# Reading a Nanobody Interface: An Enterococcal DUF4479 Domain as a Worked Example

The target is a DUF4479 domain-containing protein from Enterococcus faecium, and the sequence shown may be only one domain of it. The binder is a nanobody, a single antibody domain that meets its target mainly through three loops, CDR1 to CDR3. Every structure and every outcome below was computed, and nothing here has been tested at the bench.

Target sequence: MHKGSIFDKIRQENDRGGTEMIFAYNKEHVGDVLLVIVADDQGAENQVKRVGDVARVSLVEAPETVVAWNIFNASALLGDINGTGQVTLTDEQIEKANTAIK

Starting binder sequence: QVQLQESGGGLVQAGGSLRLSCAGSGRTSSIEKMAWFRQAPGKEREFVSSIYLNFGITVYRDSVKGRFTIARDNAANAVYLQMNSLKPEDTAVYYCAALSFRDEERYWGQGTQVTVSS

The predicted pose of the binder on its target:
């Protein structure tokens, strides 16, 4: 297993045409914020736009490409998130997260 | 509100190593991601590596993968870039950047010169 190749793990979990995502969470150290990574940086500068409890991280270069999201107050949306660090969400939690970032 | 200071640049022979540091000061508690970029004379600034500070999730430009390592320093909101097996094409001014998702802010350091001689 190649350590540090997190995008390979996403592809494995989402092979059937779904959006590849990595979920990271640490309520004790970071707060009730879910980090959702959907792409690598692709070698470009990032920018951030926040609307309510959702922050969208995207590439500055056109066309704009999203690379990550933060979902603040994540447990209110998703319920308790099990684990710390890189976490696995239930199918229901994933659907709620996808709806919040659309 | 956040100031970034790079250090550790210098002159090194090809095959050598350097370690760059970036220390943040000011209101650093909101910084979620830090990155290194570089710019050689006459070229556009390019991404080198980034880290999501609180999770240790790292991204690397393909040309530095396996040679460079970004990591969080335990002291304050600081990161370093360990650069091994340096090549002349790594010669550039290296810039530290920080990103606050919560505050929608992006910060840059002043840069540090890295020169790799053949």
């Amino acid at each position: 297993m190649h350590k540090g190749s997190i995008f390979d793990k996403i592809r494995q979990e989402n092979d059937r045409g779904g959006t590849e995502m990595i979920f990271a969470y640490n309520k004790e150290h970071v707060g009730d914020v879910l980090l959702v990574i959907v792409a690598d940086d692709q070698g470009a500068e990032n920018q951030v736009k926040r609307v309510g409890d959702v922050a969208r991280v995207s590439l500055v270069e056109a066309p704009e490409t999203v690379v990550a999201w933060n979902i603040f107050n994540a447990s209110a949306l998703l319920g308790d998130i099990n684990g710390t660090g890189q976490v696995t969400l239930t199918d229901e939690q994933i659907e709620k997260a996808n709806t919040a970032i659309k | 509100q956040v100031q970034l200071q790079e250090s550790g640049g210098g002159l090194v022979q090809a095959g050598g190593s350097l370690r760059l540091s970036c220390a943040g000061s000011g209101r650093t508690s909101s910084i979620e991601k830090m990155a290194w970029f570089r710019q050689a004379p006459g070229k556009e600034r390019e991404f080198v590596s980034s880290i999501y500070l609180n999770f240790g999730i790292t991204v690397y430009r393909d040309s530095v993968k396996g040679r460079f390592t970004i990591a969080r320093d335990n002291a304050a909101n600081a990161v370093y870039l360990q650069m091994n097996s340096l090549k002349p094409e790594d010669t550039a001014v290296y810039y530290c950047a920080a990103l606050s998702f919560r505050d929608e802010e992006r910060y840059w350091g002043q840069g540090t010169q890295v020169t790799v001689s053949s």

Residues are numbered sequentially along each chain as shown, not by an antibody numbering scheme.

The site posed a mixed chemical problem. Its strands presented a greasy surface built from the target's I22, A24, V33, L35, I37 and V57, with V30 adding to it from a helix. Around that surface lay polar and charged groups: N26, D40, D41, Q42, E45 and N46. A binder therefore had to cover hydrophobic area while giving the acidic and amide groups suitable partners. In the starting model, CDR2 lay over much of the greasy surface, CDR3 reached toward V48 and V57, and K33 in CDR1 faced D41. Each variant below was compared with the incumbent, meaning the best design so far, and its edits were kept only if it took that place.

## F to W at position 55

The first edit replaced one aromatic residue with a larger one in CDR2. As a variant of the incumbent, F to W at position 55 was predicted to be a weaker binder of the target. F55 had packed against the target's A24, Y25, V30 and L35, in the middle of the greasy surface. The model gave no reliable placement for W55, so its contacts cannot be read. One inference is that the bulkier double ring suited this spot less well than a single ring. The incumbent was unchanged.

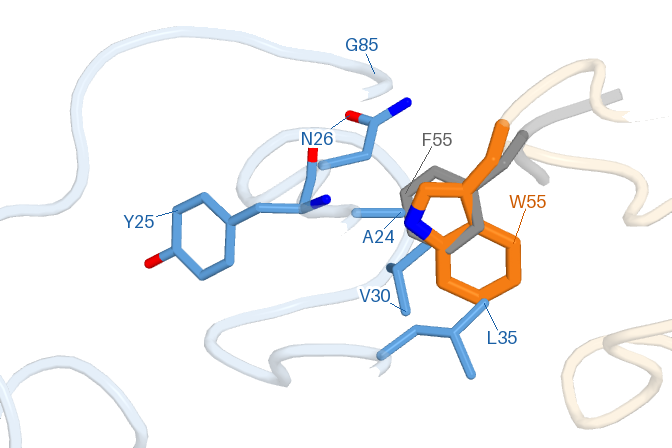
Close-up of the F to W edit at position 55, with the old side chain in gray, the new one in orange and the target's A24, Y25, N26, V30, L35 and G85 in blue. Each close-up shows one of several predicted models, with close polar atoms joined by dashes; the text counts only contacts that most of the models share.

## Y to I at position 52, F to V at position 55, R to H at position 106

Two edits fell in CDR2 and one in CDR3. The interaction made by this triple variant was predicted to lose strength against the incumbent. Y52 had packed on the target's L35, I37 and A68, and F55 on A24, Y25, V30 and L35. R106 had formed a salt bridge with E45 and a hydrogen bond to the backbone of N46. None of the three replacements was placed with confidence. Two aromatic rings had given way to smaller aliphatic side chains, which probably covered less of the greasy surface, but the edits came together and no single one can be blamed. The starting design remained the incumbent.

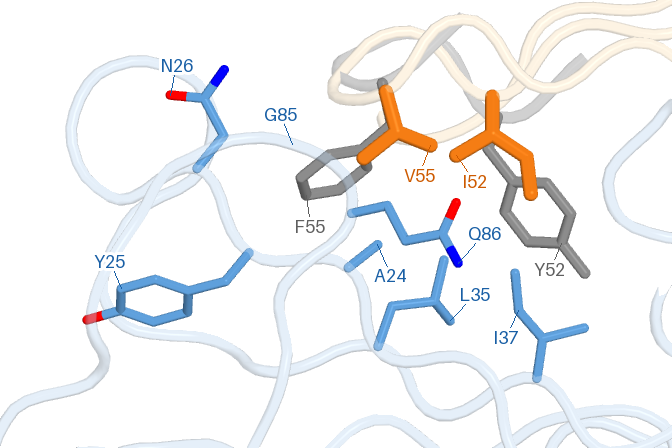
Close-up of the edits Y to I at position 52 and F to V at position 55, with the target's A24, Y25, N26, L35, I37, G85 and Q86.

## Y to R at position 52, N to S at position 54, L to Q at position 99

This variant made two CDR2 positions and one CDR3 position more polar or smaller. Following these edits, the modelled binder–target complex showed essentially unchanged binding. R52 kept only the contact with the target's L35, where Y52 had also touched I37 and A68. S54 packed on N26 and hydrogen-bonded to it through its own backbone, whereas N54 had packed on V30. Q99 hydrogen-bonded to N46, where L99 had packed on V48. The whole pose shifted: F55 gained G85 and F101 gained V30, while K33 lost its hydrogen bond to N46 and F37 lost A44 and E45. Gains and losses may simply have balanced, though the contacts cannot say which edit helped or hurt. None of the three was carried forward.

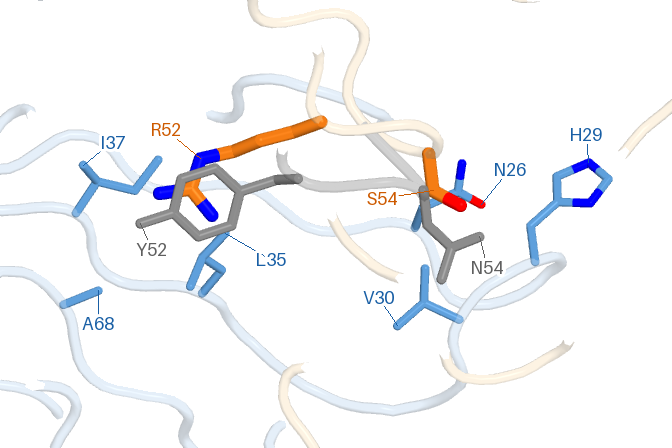
Close-up of the edits Y to R at position 52 and N to S at position 54, with the target's N26, H29, V30, L35, I37 and A68.

## F to Y at position 55

This edit kept the aromatic ring at the center of CDR2 and added a hydroxyl group. In the Y55 variant, recognition of the target was predicted to be improved over the incumbent. Y55 held every contact F55 had made, with the target's A24, Y25, V30 and L35, and added N26. The pose also moved. N54 gained a hydrogen bond from its backbone to N26, and R106 one to the backbone of G43, while K33 lost its hydrogen bond to N46 and F37 exchanged A44 and E45 for G43. A plausible reading is that tyrosine suited a spot that was mostly greasy but had a polar neighbor in N26. Y55 was carried forward.

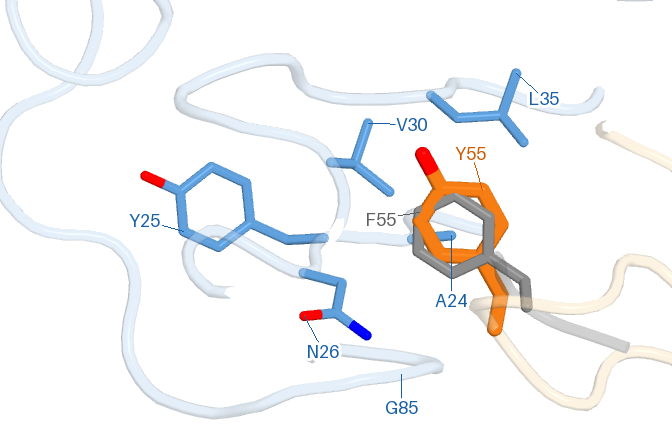
Close-up of the F to Y edit at position 55, with the target's A24, Y25, N26, V30, L35 and G85.

## Y to F at position 52, Y to F at position 55, G to D at position 56

Two hydroxyl groups were removed from CDR2 and a negative charge was added beside them. In simulations of the complex with the target, this variant was predicted to bind far less favorably than the incumbent. F52 kept the target's L35 and I37 and gained F7. F55 kept A24, Y25, N26 and L35 but lost V30. Neither G56 nor D56 had a steady contact with the target. Elsewhere I57, F101 and E104 each gained a contact in a shifted pose. Losing the hydroxyl at position 55 fits the previous comparison, but the drop was much larger than that gain, and the contacts do not explain the rest. The incumbent kept Y52, Y55 and G56.

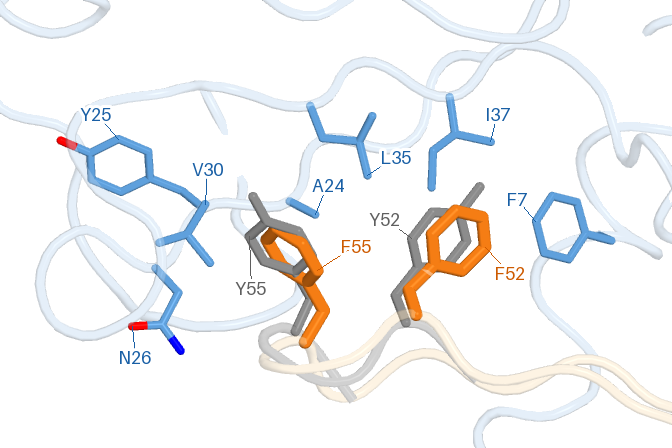
Close-up of the Y to F edits at positions 52 and 55, with the target's F7, A24, Y25, N26, V30, L35 and I37.

## N to S at position 54

This edit, seen earlier in company, was now made alone. As a variant of the incumbent, N to S at position 54 was predicted to be a far weaker binder of the target. The backbone hydrogen bond to the target's N26 survived, as expected for a bond that does not use the side chain. What changed was the packing: N54 had rested on V30, while the smaller S54 rested on N26. The lost V30 contact may have mattered, yet it seems a small change for so large a predicted drop. N54 stayed.

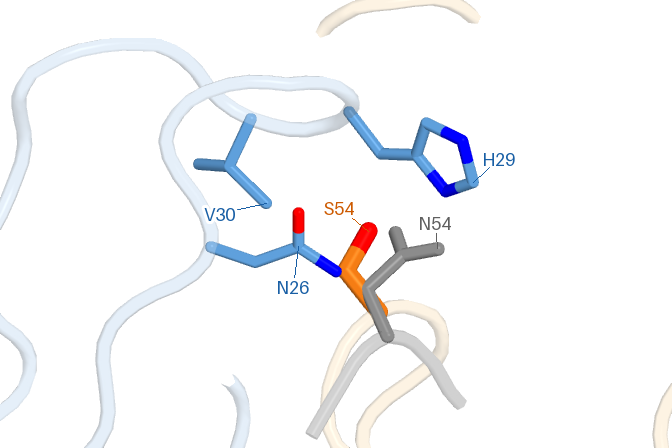
Close-up of the N to S edit at position 54, with the target's N26, H29 and V30.

## Y to R at position 55

Here a long, positively charged side chain replaced the central tyrosine. The interaction made by the R55 variant was predicted to lose a great deal of strength against the incumbent. Y55 had packed on the target's A24, Y25, N26, V30 and L35, whereas R55 had no trustworthy placement. The likely reason is charge, since a greasy surface offers arginine little to pair with. Y55 stayed.

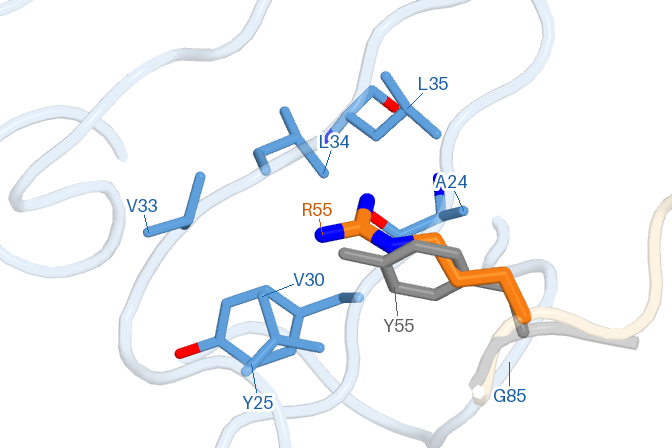
Close-up of the Y to R edit at position 55, with the target's A24, Y25, V30, V33, L34, L35 and G85.

## V to F at position 59

Position 59 lies toward the end of CDR2, where V59 made only slight contact with the target's D40 and Q42. Following V to F, the modelled complex showed greatly improved binding. F59 packed on I37 and D40. In the shifted pose, I57 also gained I22 and Q86, and F101 gained N46. The inference is one of size: a large aromatic side chain could cover greasy surface at I37 that valine had left alone. F59 was carried forward with Y55.

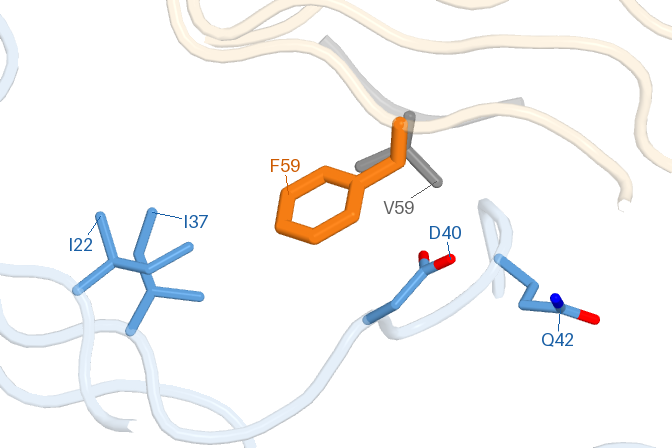
Close-up of the V to F edit at position 59, with the target's I22, I37, D40 and Q42.

## L to T at position 99

This CDR3 edit exchanged a greasy side chain for a smaller, more polar one. In the T99 variant, recognition of the target was predicted to be about equal to that of the incumbent. Neither L99 nor T99 held a steady contact with the target in these models, which fits the even result. Around them, the backbone of Y60 gained a hydrogen bond to Q42, while F101 lost its packing on N46 and V57. L99 was retained.

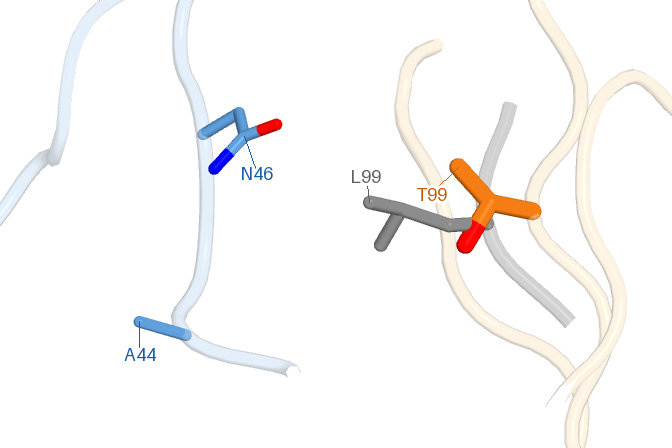
Close-up of the L to T edit at position 99, with the target's A44 and N46.

## Y to D at position 55

The next edit put a short, negatively charged side chain at the center of CDR2. In simulations of the complex with the target, the D55 variant was predicted to bind far less favorably than the incumbent. Y55 had touched the target's A24, Y25, N26, V30, L35 and G85; D55 kept only A24 and G85. Elsewhere the model gained some polar contacts, including a salt bridge from R45 to E45 and a hydrogen bond from K33 to N46, but these came with the poorer prediction all the same. A small charged group probably could not replace the packing of a ring here. Y55 stayed.

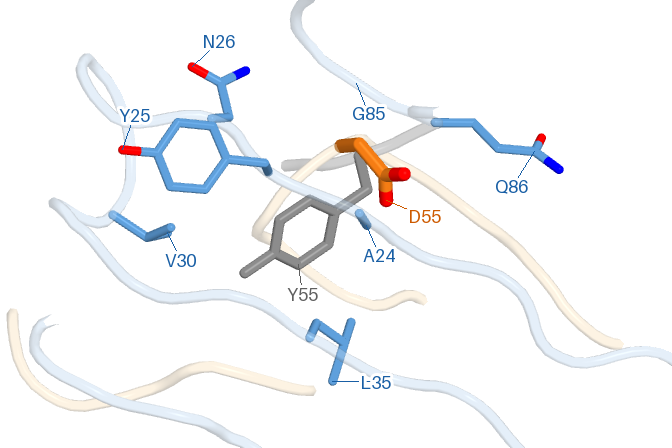
Close-up of the Y to D edit at position 55, with the target's A24, Y25, N26, V30, L35, G85 and Q86.

## K to Y at position 33

K33 in CDR1 formed a salt bridge with the target's D41, and this edit replaced it with a neutral aromatic residue. As a variant of the incumbent, K to Y at position 33 was predicted to be a far weaker binder of the target. No dependable position was found for Y33, so its new surroundings are unknown. What is certain is that tyrosine has no positive charge to offer D41, and that loss is the likeliest reason. K33 stayed.

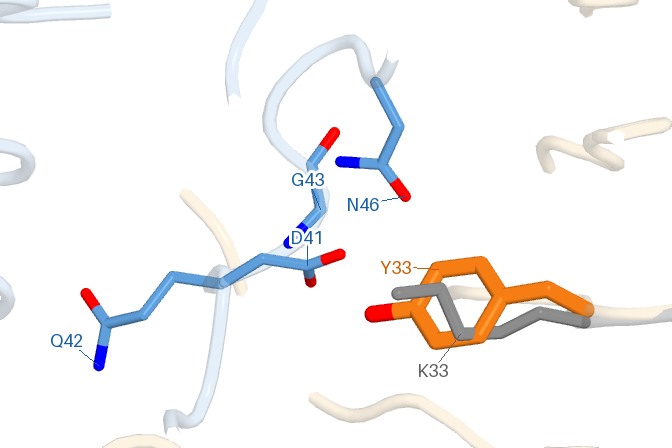
Close-up of the K to Y edit at position 33, with the variant laid onto the earlier design's pose and the target's D41, Q42, G43 and N46 drawn.

## Y to L at position 55

This edit kept a greasy side chain at position 55 but removed the ring and the hydroxyl. The interaction made by the L55 variant was predicted to lose a great deal of strength against the incumbent. Of the six target residues touched by Y55, L55 kept only A24. The backbone hydrogen bond from N54 to N26 disappeared as well, as did I57's contact with Q86, while K33 and F37 picked up contacts around N46, A44 and E45. Greasiness alone seems not to have been enough; the broader aromatic side chain covered more. Y55 stayed.

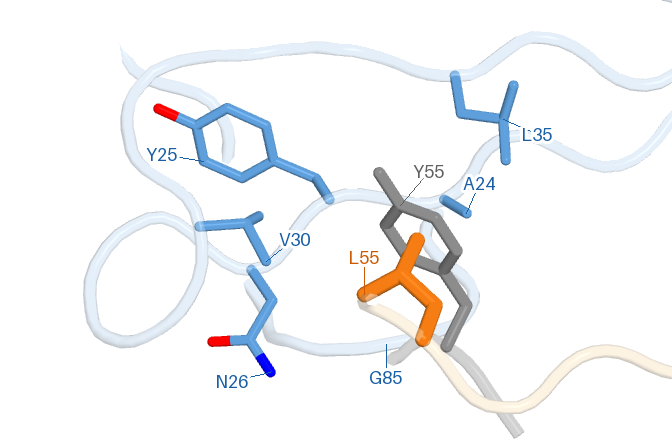
Close-up of the Y to L edit at position 55, with the target's A24, Y25, N26, V30, L35 and G85.

## E to D at position 32, I to V at position 57, F to W at position 101

One edit fell in each CDR. Following them, the modelled binder–target complex showed improved binding. Position 32 had no steady target contact before or after. V57 kept the target's I22 and I37 but gave up Q86. The largest change was in CDR3, where F101 had packed on N46 and V57, while W101 packed on L35, N46, V48 and V57 and hydrogen-bonded to N46. Tryptophan's large, greasy ring system with one polar group suits such mixed surroundings, so W101 is the likeliest contributor, but this variant does not isolate it. All three edits were carried forward.

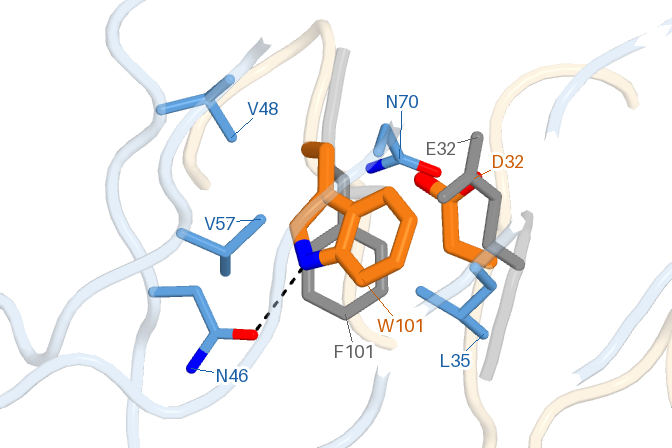
Close-up of the edits F to W at position 101 and E to D at position 32, with the target's L35, N46, V48, V57 and N70.

## N to Y at position 54

Position 54 was edited again, this time to a much larger residue. In the Y54 variant, recognition of the target was predicted to be about equal to that of the incumbent. Y54 kept both the backbone hydrogen bond to the target's N26 and the packing on V30. Keeping the V30 contact, which S54 had lost when tried alone, may be why this edit cost nothing in the prediction. N54 was retained.

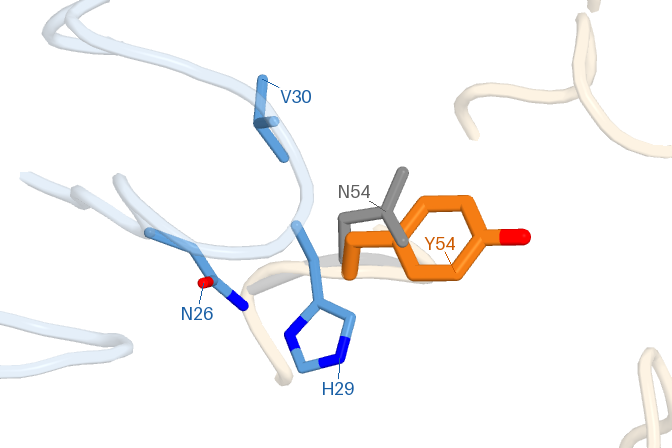
Close-up of the N to Y edit at position 54, with the target's N26, H29 and V30.

## Y to E at position 55, V to L at position 57, L to N at position 99

This variant combined a negative charge in CDR2, a slightly larger greasy neighbor and a polar residue in CDR3. In simulations of the complex with the target, it was predicted to bind far less favorably than the incumbent. E55 kept only the target's A24. L57 held I22 and gained A24 and Q86 but lost I37, and N99 lost the contact L99 had made with G43. W101 also lost L35 and N46, including its hydrogen bond. The poor result fits the other charged residues tried at position 55, though the three edits cannot be separated. None was kept.

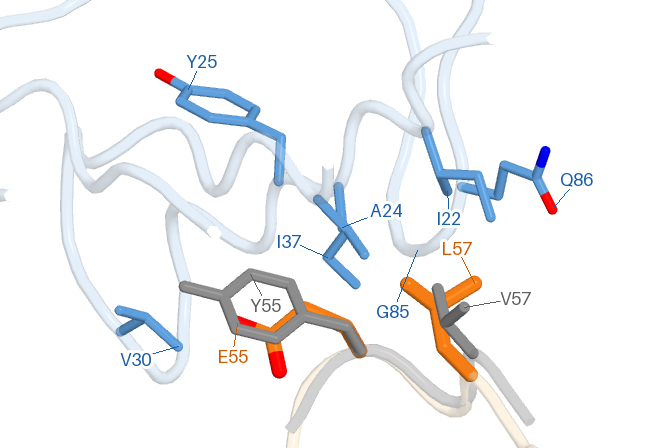
Close-up of the edits Y to E at position 55 and V to L at position 57, with the target's I22, A24, Y25, V30, I37, G85 and Q86.

## L to N at position 99, W to N at position 101, E to Y at position 105

All three edits lay in CDR3. As a variant of the incumbent, this combination was predicted to be a weaker binder of the target. N101 made no steady contact, so the packing of W101 on the target's L35, N46, V48 and V57 was gone, along with its hydrogen bond to N46. N99 lost G43. Y105 packed on G43 and removed a negative charge that had sat near the target's E45, yet R106 lost its packing on E45. Losing the large ring at position 101 is the most obvious cost, though the edits were not tested apart. The incumbent was unchanged.

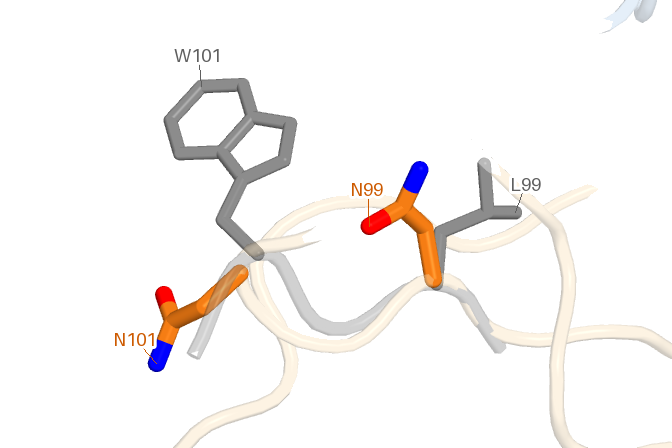
Close-up of the edits W to N at position 101 and L to N at position 99, with the old binder laid onto the new pose and no target residue close enough to be drawn.

## W to I at position 101

This edit isolated position 101, replacing tryptophan with a smaller, purely greasy side chain. The interaction made by the I101 variant was predicted to lose strength against the incumbent. I101 still packed on the target's V48 and V57 but lost L35 and N46, including the hydrogen bond. Isoleucine probably has too little reach, and it has no polar group in its side chain to serve N46. W101 stayed.

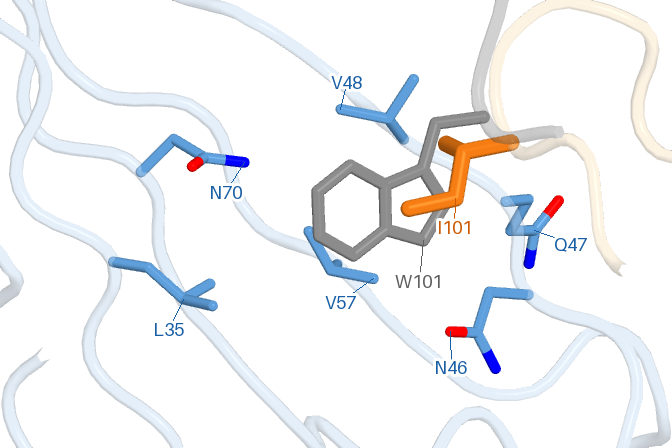
Close-up of the W to I edit at position 101, with the target's L35, N46, Q47, V48, V57 and N70.

## The final design

The best design overall was the variant that brought in D32, V57 and W101, on top of the earlier Y55 and F59. It was predicted to bind far better than the starting design.

Final binder sequence: QVQLQESGGGLVQAGGSLRLSCAGSGRTSSIDKMAWFRQAPGKEREFVSSIYLNYGVTFYRDSVKGRFTIARDNAANAVYLQMNSLKPEDTAVYYCAALSWRDEERYWGQGTQVTVSS

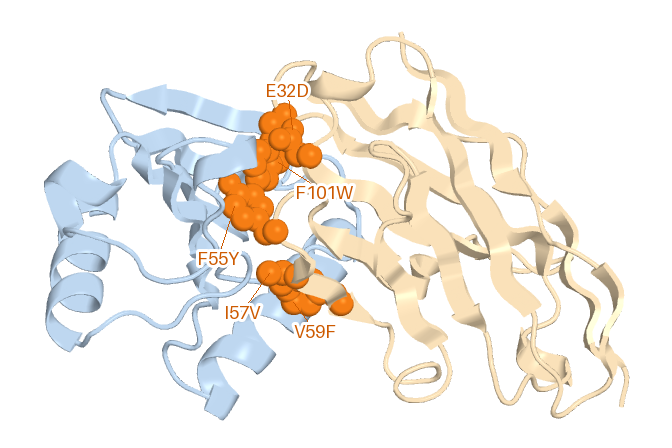
The whole final complex, with the target in pale blue, the binder in pale orange and the side chains that differ from the start shown as orange spheres.

## What this target wants from a binder

The predictions favor a binder that covers the greasy strands with aromatic side chains and keeps a positive charge for the acidic rim. Position 55 carries the center of the interface, against the target's A24, Y25, N26, V30 and L35. Tyrosine was favored there over phenylalanine and far over leucine, arginine and aspartate; tryptophan fell below phenylalanine, and glutamate failed in company. Charge and lost ring area are both best avoided at this position.

Position 59 favors phenylalanine over valine, for its reach to I37 and D40. Position 101 favors tryptophan over isoleucine, for L35 and N46; its advantage over phenylalanine is likely but was never isolated. Position 33 favors lysine, opposite D41.

Position 54 appears to need a side chain that rests on V30, as asparagine and tyrosine both did. Serine alone was predicted to be far worse, although it came out even in one combination on the starting design. Position 99 looks tolerant, since threonine matched leucine. Positions 52, 57, 105 and 106 were edited only in groups, so their preferences remain open. The broader lesson is to match each side chain to its surroundings: large rings over greasy strands, a polar group where an amide lies within reach, and charge only where the target has an opposite charge to meet it.